Biochemist: The target is an SMI1/KNR4 family protein from Acinetobacter, and the binder is a 66-residue minibinder.

Target sequence: MPFPLDEKFITAAEQQLGFTFPKKYKAKMQIENGGEFGISFSDEYEDGDDIEPWWLFSFQDTSDVKRTKRTMNHLIAENKTIREIEGFPENSIAIAYNHTGDYLLMRAEESLQLSEEIYLRRHEYSDFISLAANSIEDFLAQ

Starting binder: MKEELEELAKELYRLYKEAMEIIFELQREAKEDDDVDGLVELFRARRELMIAYHEARKALEELLEQ

The predicted pose of the binder on its target:
């Protein structure tokens, strides 16, 4: 069952990160903060259950103990770690990870406003970043 | 020697992927069971594994530059 997110926690994260998140991403996260989703592989592989799982980093929600625990994988803490060890671009925020060490990220260009586009950074192609979707809405519909 | 280090780097990444796949599955199970303490442990384990892998990979890459 999804846990709705009070907008004040998004505002707090924006202040800490120094970026403003795009409208569709904020709308999604207010309905379900974080969460897991999968993109099924076509039947190229064998398998019964060949899904590439992605896990969204959450906004930190400290409204109670249960939500605090559920959001320990929050954007602030996780991006701090990623930036320290991977040399992540200054104008981007990682928003999700998969089981192979890849990230989904959003980027800002000339402003502090993150764009709706979702980019993929593959671990094995360390500097290669490609467009994955035009918005989080589109990415989740796959 | 160089070939041996390259092979080790590939094996390290393969083990990392296998461990992360297990962590994902456990995260899914913990979420389904509403096991919030389990989620905390798994979020921490993922982060610590990521840090450890990066440090090991960096060490191997430095040796390969010699």

Where do they meet?

Structural biologist: The binder's first helix lies across the target's strand residues Trp55 and Tyr97 and loop residues His99 and Thr100. Its second helix runs from a basic target patch of Lys66, Lys69 and Arg70, past Glu78 and Ile85, to His123. All structures and binding effects here are predictions, with nothing measured.

Biochemist: What does Lys17Val do in the binder's first helix?

Structural biologist: Computed binding goes up, and this variant becomes the parent, the design that further substitutions build on. Both side chains rest against target Thr100, so contacts don't explain the gain. A compact nonpolar group may simply suit that spot better than a flexible, charged one.

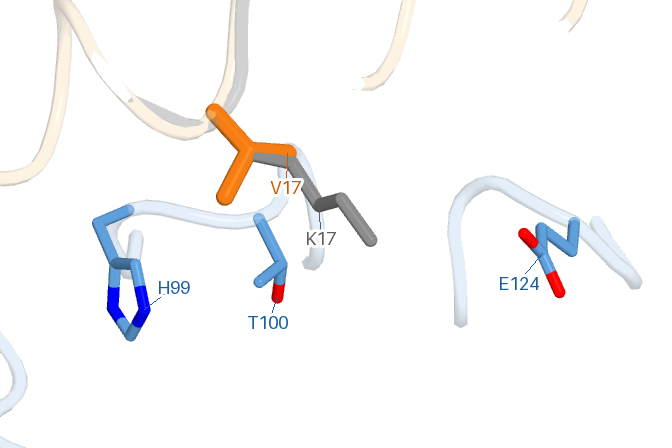
Lys17Val near target His99, Thr100 and Glu124, with the old side chain gray, the new one orange and target residues blue. Each close-up shows one of several predicted models, with close polar atoms joined by dashes; some don't hold up in repeat predictions, and the text doesn't count them.

Biochemist: What about Phe24Met in that helix, with Val replacing Asp in the connecting loop, Asp34Val?

Structural biologist: The pair raises computed binding, and both enter the parent. Met24 keeps the ring's contacts with target Pro53, Trp55, Tyr97, Asn98 and His99, dropping only Trp54, and its flexibility may allow an easier fit. Val34 gives up salt bridges to target Lys66 and Arg70. This variant alone can't separate their effects.

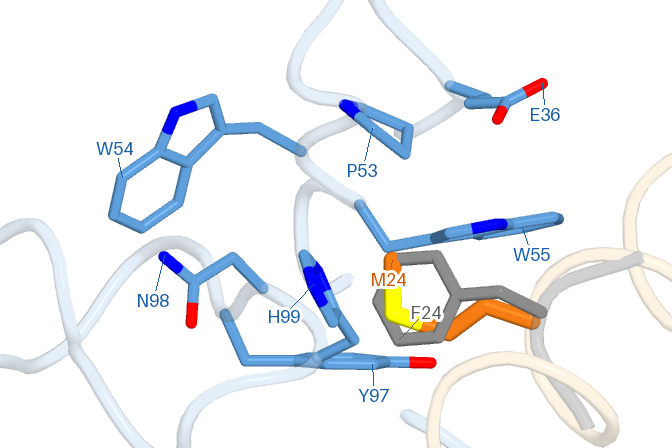
Phe24Met among target Pro53, Trp54, Trp55, Tyr97, Asn98 and His99.

Biochemist: How do Val36Pro, Met50Val and Leu60Ile fare in the second helix?

Structural biologist: Computed binding holds about level, so the parent stays. Proline touches target Lys66 and Lys69 as valine does. The shorter Val50 leaves target Thr81 and only grazes Ile85, Glu86 and Tyr103, while binder position 60 has no lasting contact either way.

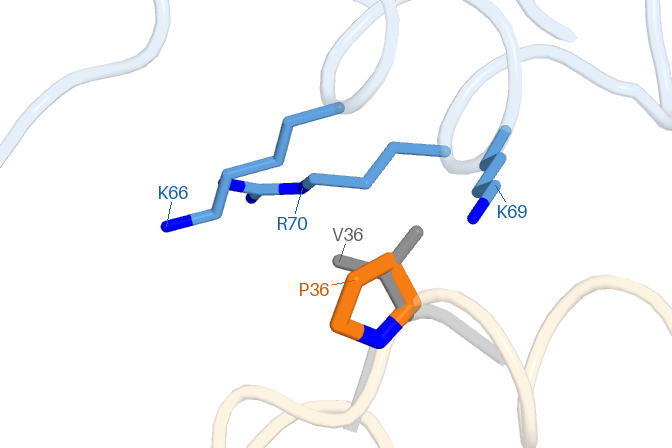
Val36Pro beside target Lys66, Lys69 and Arg70.

Biochemist: And Tyr53Glu, also in the second helix?

Structural biologist: Computed binding goes down sharply. Tyrosine both lies against target His123 and hydrogen-bonds to it, whereas glutamate keeps only the hydrogen bond. Binder Lys31 and Phe43 also lose target Trp55. I infer that the ring's packing matters, and a polar tip can't replace it.

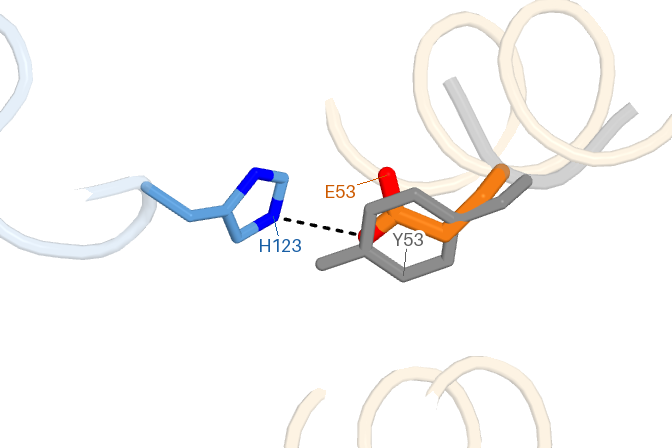
Tyr53Glu beside target His123.

Biochemist: What happens with Met24Ile and Val36Pro together?

Structural biologist: They lower computed binding. Ile24 retains target Trp55 and His99 but loses Pro53, Tyr97 and Asn98, perhaps because a short, branched chain lacks methionine's reach. Pro36 keeps target Lys69 but here loses Lys66.

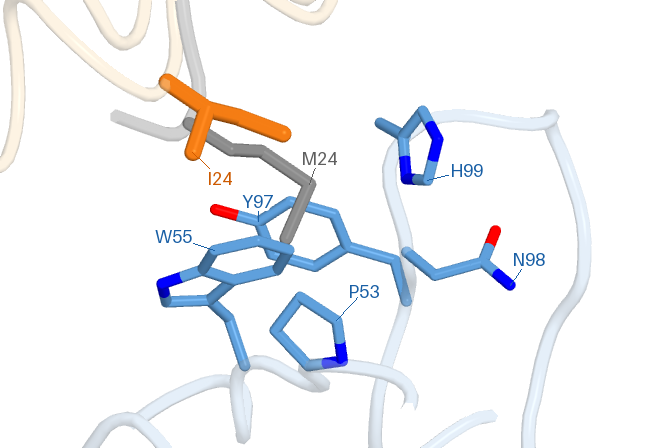
Met24Ile with target Pro53, Trp55, Tyr97, Asn98 and His99.

Biochemist: Suppose Met24Ile comes with Lys31His, near the end of the first helix.

Structural biologist: Computed binding goes down again. Ile24 keeps target Tyr97 this time but still loses Pro53 and Asn98. His31, shorter than lysine and mostly neutral, forfeits a salt bridge to target Glu32 and packing against Trp55, and merely brushes Arg70. Either substitution could contribute.

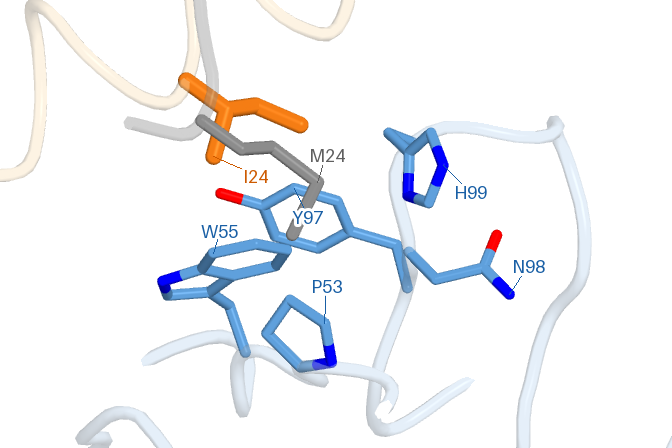
Met24Ile facing target Pro53, Trp55, Tyr97, Asn98 and His99.

Biochemist: What about Gln27Met and Val40Ile, one in each helix?

Structural biologist: That variant's computed binding goes down. Met27 touches target Trp55 and Tyr97 but lacks the amide that hydrogen-bonds to Tyr97. Ile40 keeps target Lys69 and trades Met72 for Arg70, while binder Asp37 loses its salt bridge to Lys69. The missing polar bonds may account for the drop.

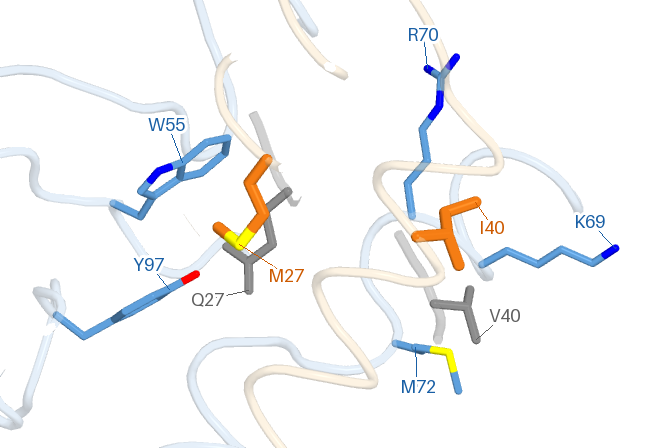
Val40Ile and Gln27Met with target Trp55, Lys69, Arg70, Met72 and Tyr97.

Biochemist: How about Glu21Leu in the first helix, plus Arg44Asn and His54Tyr in the second?

Structural biologist: Computed binding is essentially unchanged, and none is kept. Leu21 still meets target His99, and Asn44, like arginine, only skims target Met72. Tyr54 replaces a hydrogen bond to the backbone of target Ile85 with bonds to Glu86 and His123. Added contacts need not bring a net gain.

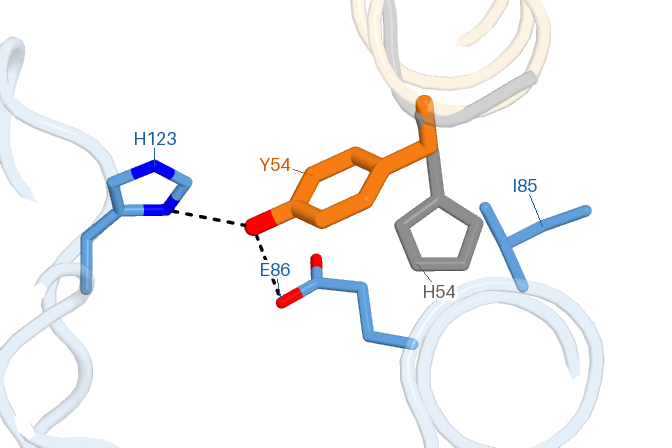
His54Tyr near target Ile85, Glu86 and His123.

Biochemist: What comes of combining Met24Ile, Val34Asp and Tyr53Glu?

Structural biologist: Computed binding falls. Asp34 regains the salt bridges to target Lys66 and Arg70, but Ile24 loses target Pro53, Tyr97 and Asn98, and Glu53 loses packing against target His123. The drop is smaller than with Tyr53Glu alone, for reasons the contacts leave unclear.

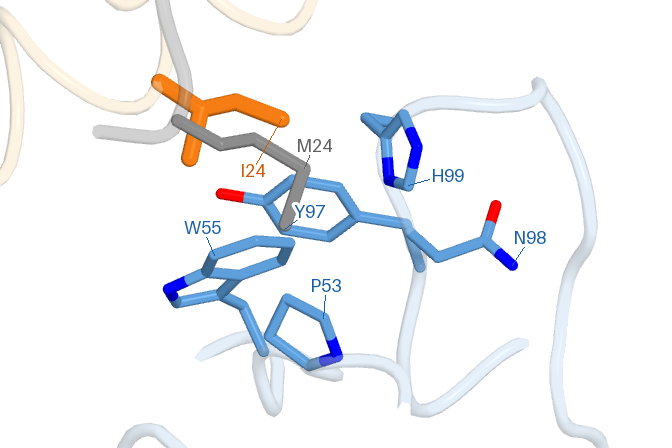
Met24Ile against target Pro53, Trp55, Tyr97, Asn98 and His99.

Biochemist: And Phe43Lys, Arg47Gly and Arg57Trp along the second helix?

Structural biologist: Computed binding goes down steeply, and the binder can't be placed reliably enough to describe new contacts. In the parent, Phe43 meets target Trp55 and Asn73, Arg47 pairs with target Glu78 and touches Thr81, and Arg57 hardly reaches target His123. Losing a ring and a salt bridge could hurt, as could glycine's weak helix preference, but the causes aren't separable.

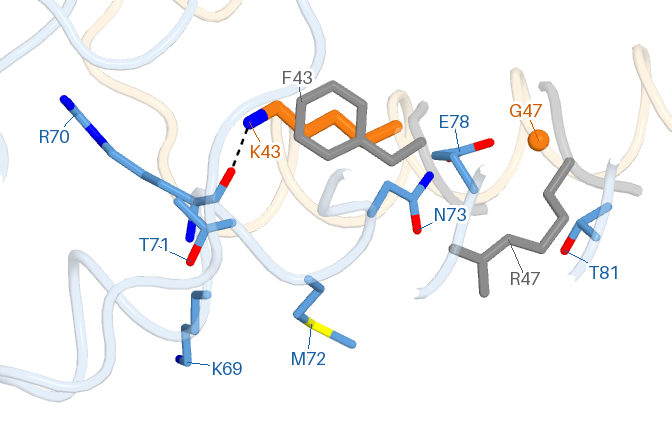
Phe43Lys and Arg47Gly near target Lys69, Met72, Asn73, Glu78 and Thr81.

Biochemist: What does Lys31Tyr do alongside Ile51Val in the second helix?

Structural biologist: Computed binding stays about the same, so the parent stands. Tyr31 exchanges the salt bridge to target Glu32 for a hydrogen bond, keeps Trp55, and adds Gly35 and Arg70. The smaller Val51 holds target Ile85 but loses Thr81. The changes may offset each other, or each may matter little.

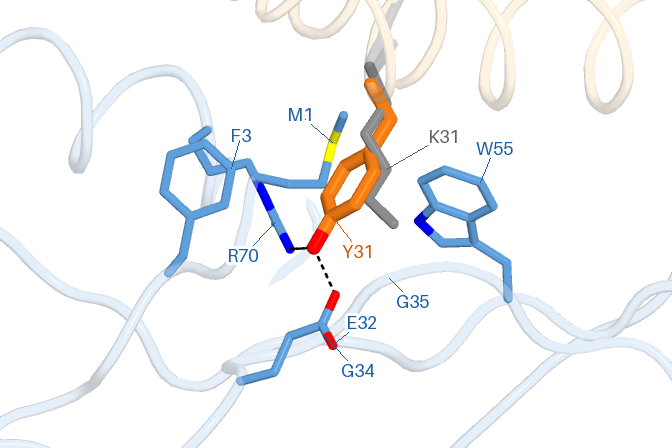
Lys31Tyr among target Glu32, Gly35, Trp55 and Arg70.

Biochemist: How does the first helix take Val17Tyr with Gln27Glu?

Structural biologist: There is a large fall in computed binding, with no trustworthy placement of the binder. Tyrosine may be too bulky where valine meets target Thr100. Glutamate would put a charge where neutral glutamine meets target Trp55 and Tyr97. Both explanations are conjecture.

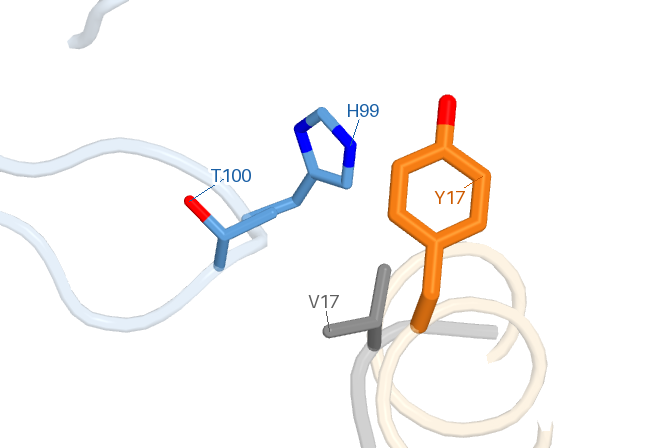
Val17Tyr beside target His99 and Thr100.

Biochemist: What does Met24Ile do by itself?

Structural biologist: It sends computed binding down. Contacts with target Pro53, Tyr97 and Asn98 disappear, and binder Gln27 loses its hold on target Trp55 and Tyr97. Phenylalanine and methionine both span this surface, so isoleucine's shorter reach and branching near the backbone are the likely problem. That may also explain the drops in its earlier combinations.

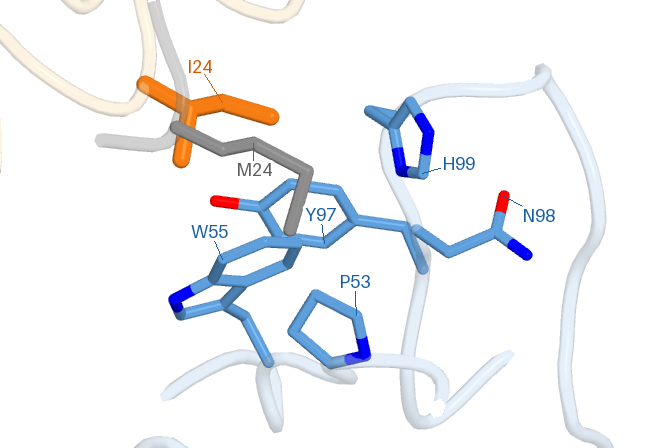
Met24Ile near target Pro53, Trp55, Tyr97, Asn98 and His99.

Biochemist: And Val34Asp by itself?

Structural biologist: Computed binding barely moves, and Val34 stays. Aspartate restores salt bridges to target Lys66 and Arg70 where valine has no stable contact, but such pairs may gain little in competition with water. This points to Phe24Met as the source of the earlier joint improvement.

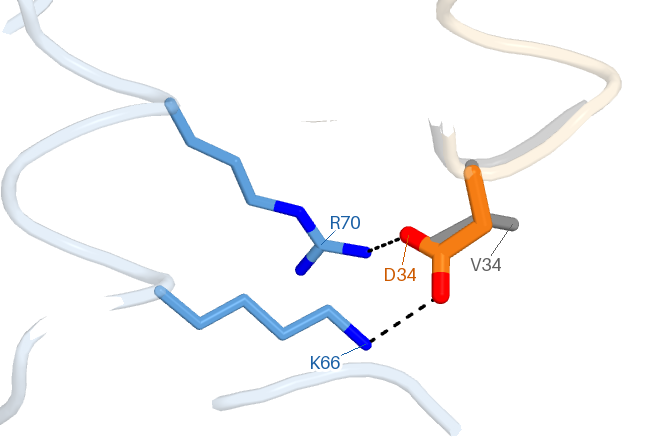
Val34Asp near target Lys66 and Arg70.

Biochemist: What about Phe43Thr?

Structural biologist: With threonine, computed binding goes down. It keeps target Asn73 and picks up Met72 but loses Trp55, and binder Gln27 loses its hydrogen bond to target Tyr97. The large ring probably fills space beside Trp55 that a small polar side chain cannot.

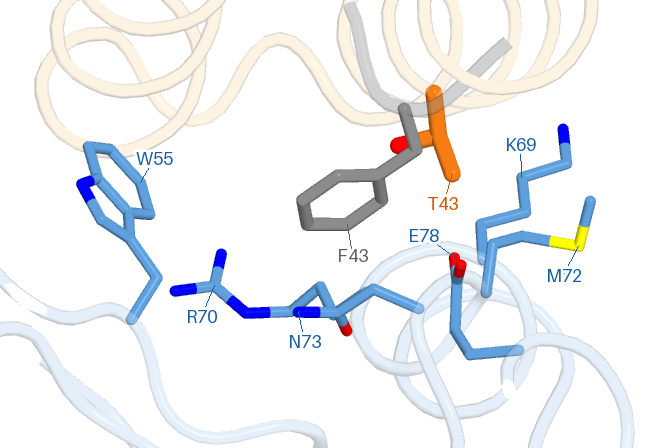
Phe43Thr among target Trp55, Met72, Asn73 and Glu78.

Biochemist: What happens when Tyr16Phe, in the first helix, joins Val36Pro and Leu60Ile?

Structural biologist: Computed binding goes up, and all three pass into the parent. Without the hydroxyl, Phe16 settles against target Gly101, which tyrosine only grazes. Pro36 keeps target Lys66 and Lys69 near the helix's start, where proline is often tolerated, and Ile60 makes no steady contact. Binder Glu21 and His54 gain hydrogen bonds to target His99 and Glu86, respectively. Tyr16Phe is a plausible contributor, since the other two give no gain alongside Met50Val, but no variant isolates it.

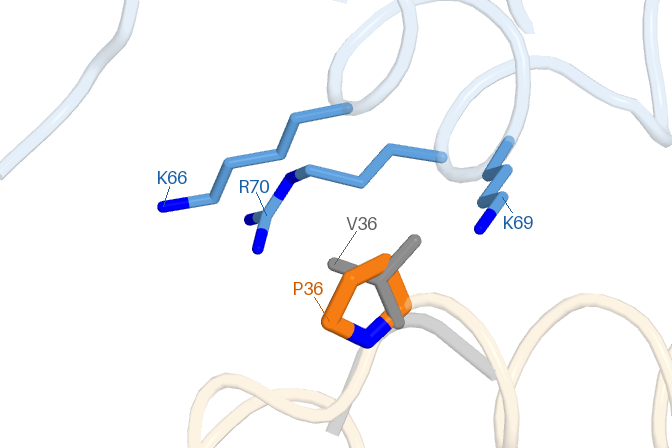
Val36Pro facing target Lys66, Lys69 and Arg70.

Biochemist: And Asp37Glu, beside that proline?

Structural biologist: Computed binding is about level, so Asp37 remains. Either acid touches target Lys69 and forms a salt bridge with it, suggesting that the flexible lysine accommodates both lengths.

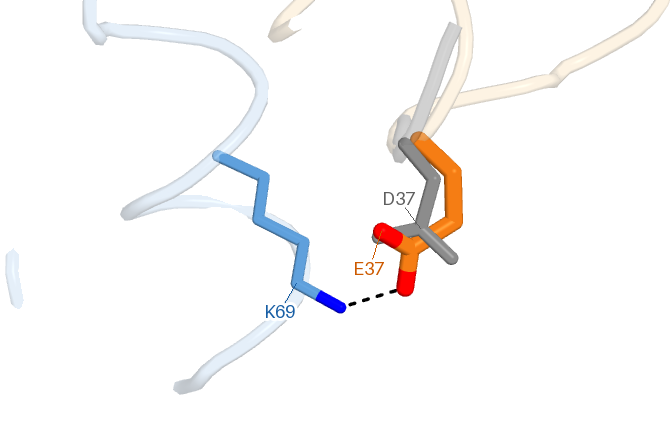
Asp37Glu beside target Lys69.

Biochemist: Which design comes out best overall?

Structural biologist: The one carrying Tyr16Phe, Lys17Val, Phe24Met, Asp34Val, Val36Pro and Leu60Ile. Its computed binding is far above the starting binder's, and its interface is confidently predicted.

Its sequence is: MKEELEELAKELYRLFVEAMEIIMELQREAKEDVDPDGLVELFRARRELMIAYHEARKAIEELLEQ

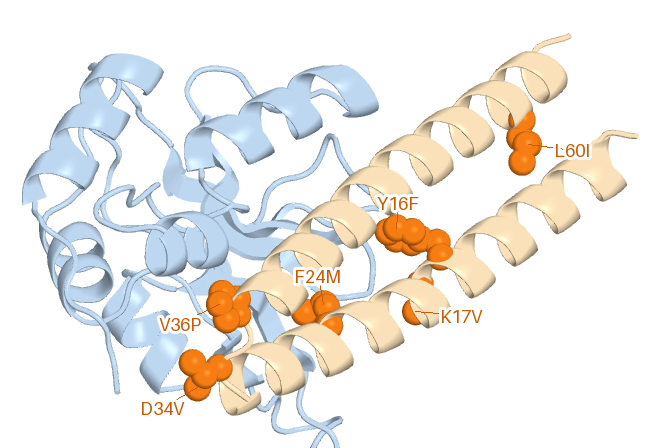
The whole final complex, with the target pale blue, the binder pale orange and side chains that differ from the start as orange spheres.

Biochemist: So what does this target want from a binder?

Structural biologist: The predictions favor close packing around target Trp55, Tyr97 and His99. On the binder, that means a long, flexible methionine at 24, a large ring at 43 and probably a neutral, hydrogen-bonding glutamine at 27. They also favor compact Val17 against target Thr100, aromatic Tyr53 against target His123, and possibly Phe16 against target Gly101.

The best design keeps salt bridges from binder Arg28, Lys31, Asp37 and Arg47 to target Glu36, Glu32, Lys69 and Glu78, respectively, though their individual worth is unsettled. Binder position 37 accepts either acid, and extra salt bridges from 34 bring no predicted benefit.

The clearest things to avoid are isoleucine at 24, threonine at 43 and glutamate at 53, each of which gives up packing. The combinations Val17Tyr with Gln27Glu, and Phe43Lys with Arg47Gly and Arg57Trp, are also strongly disfavored in the predictions.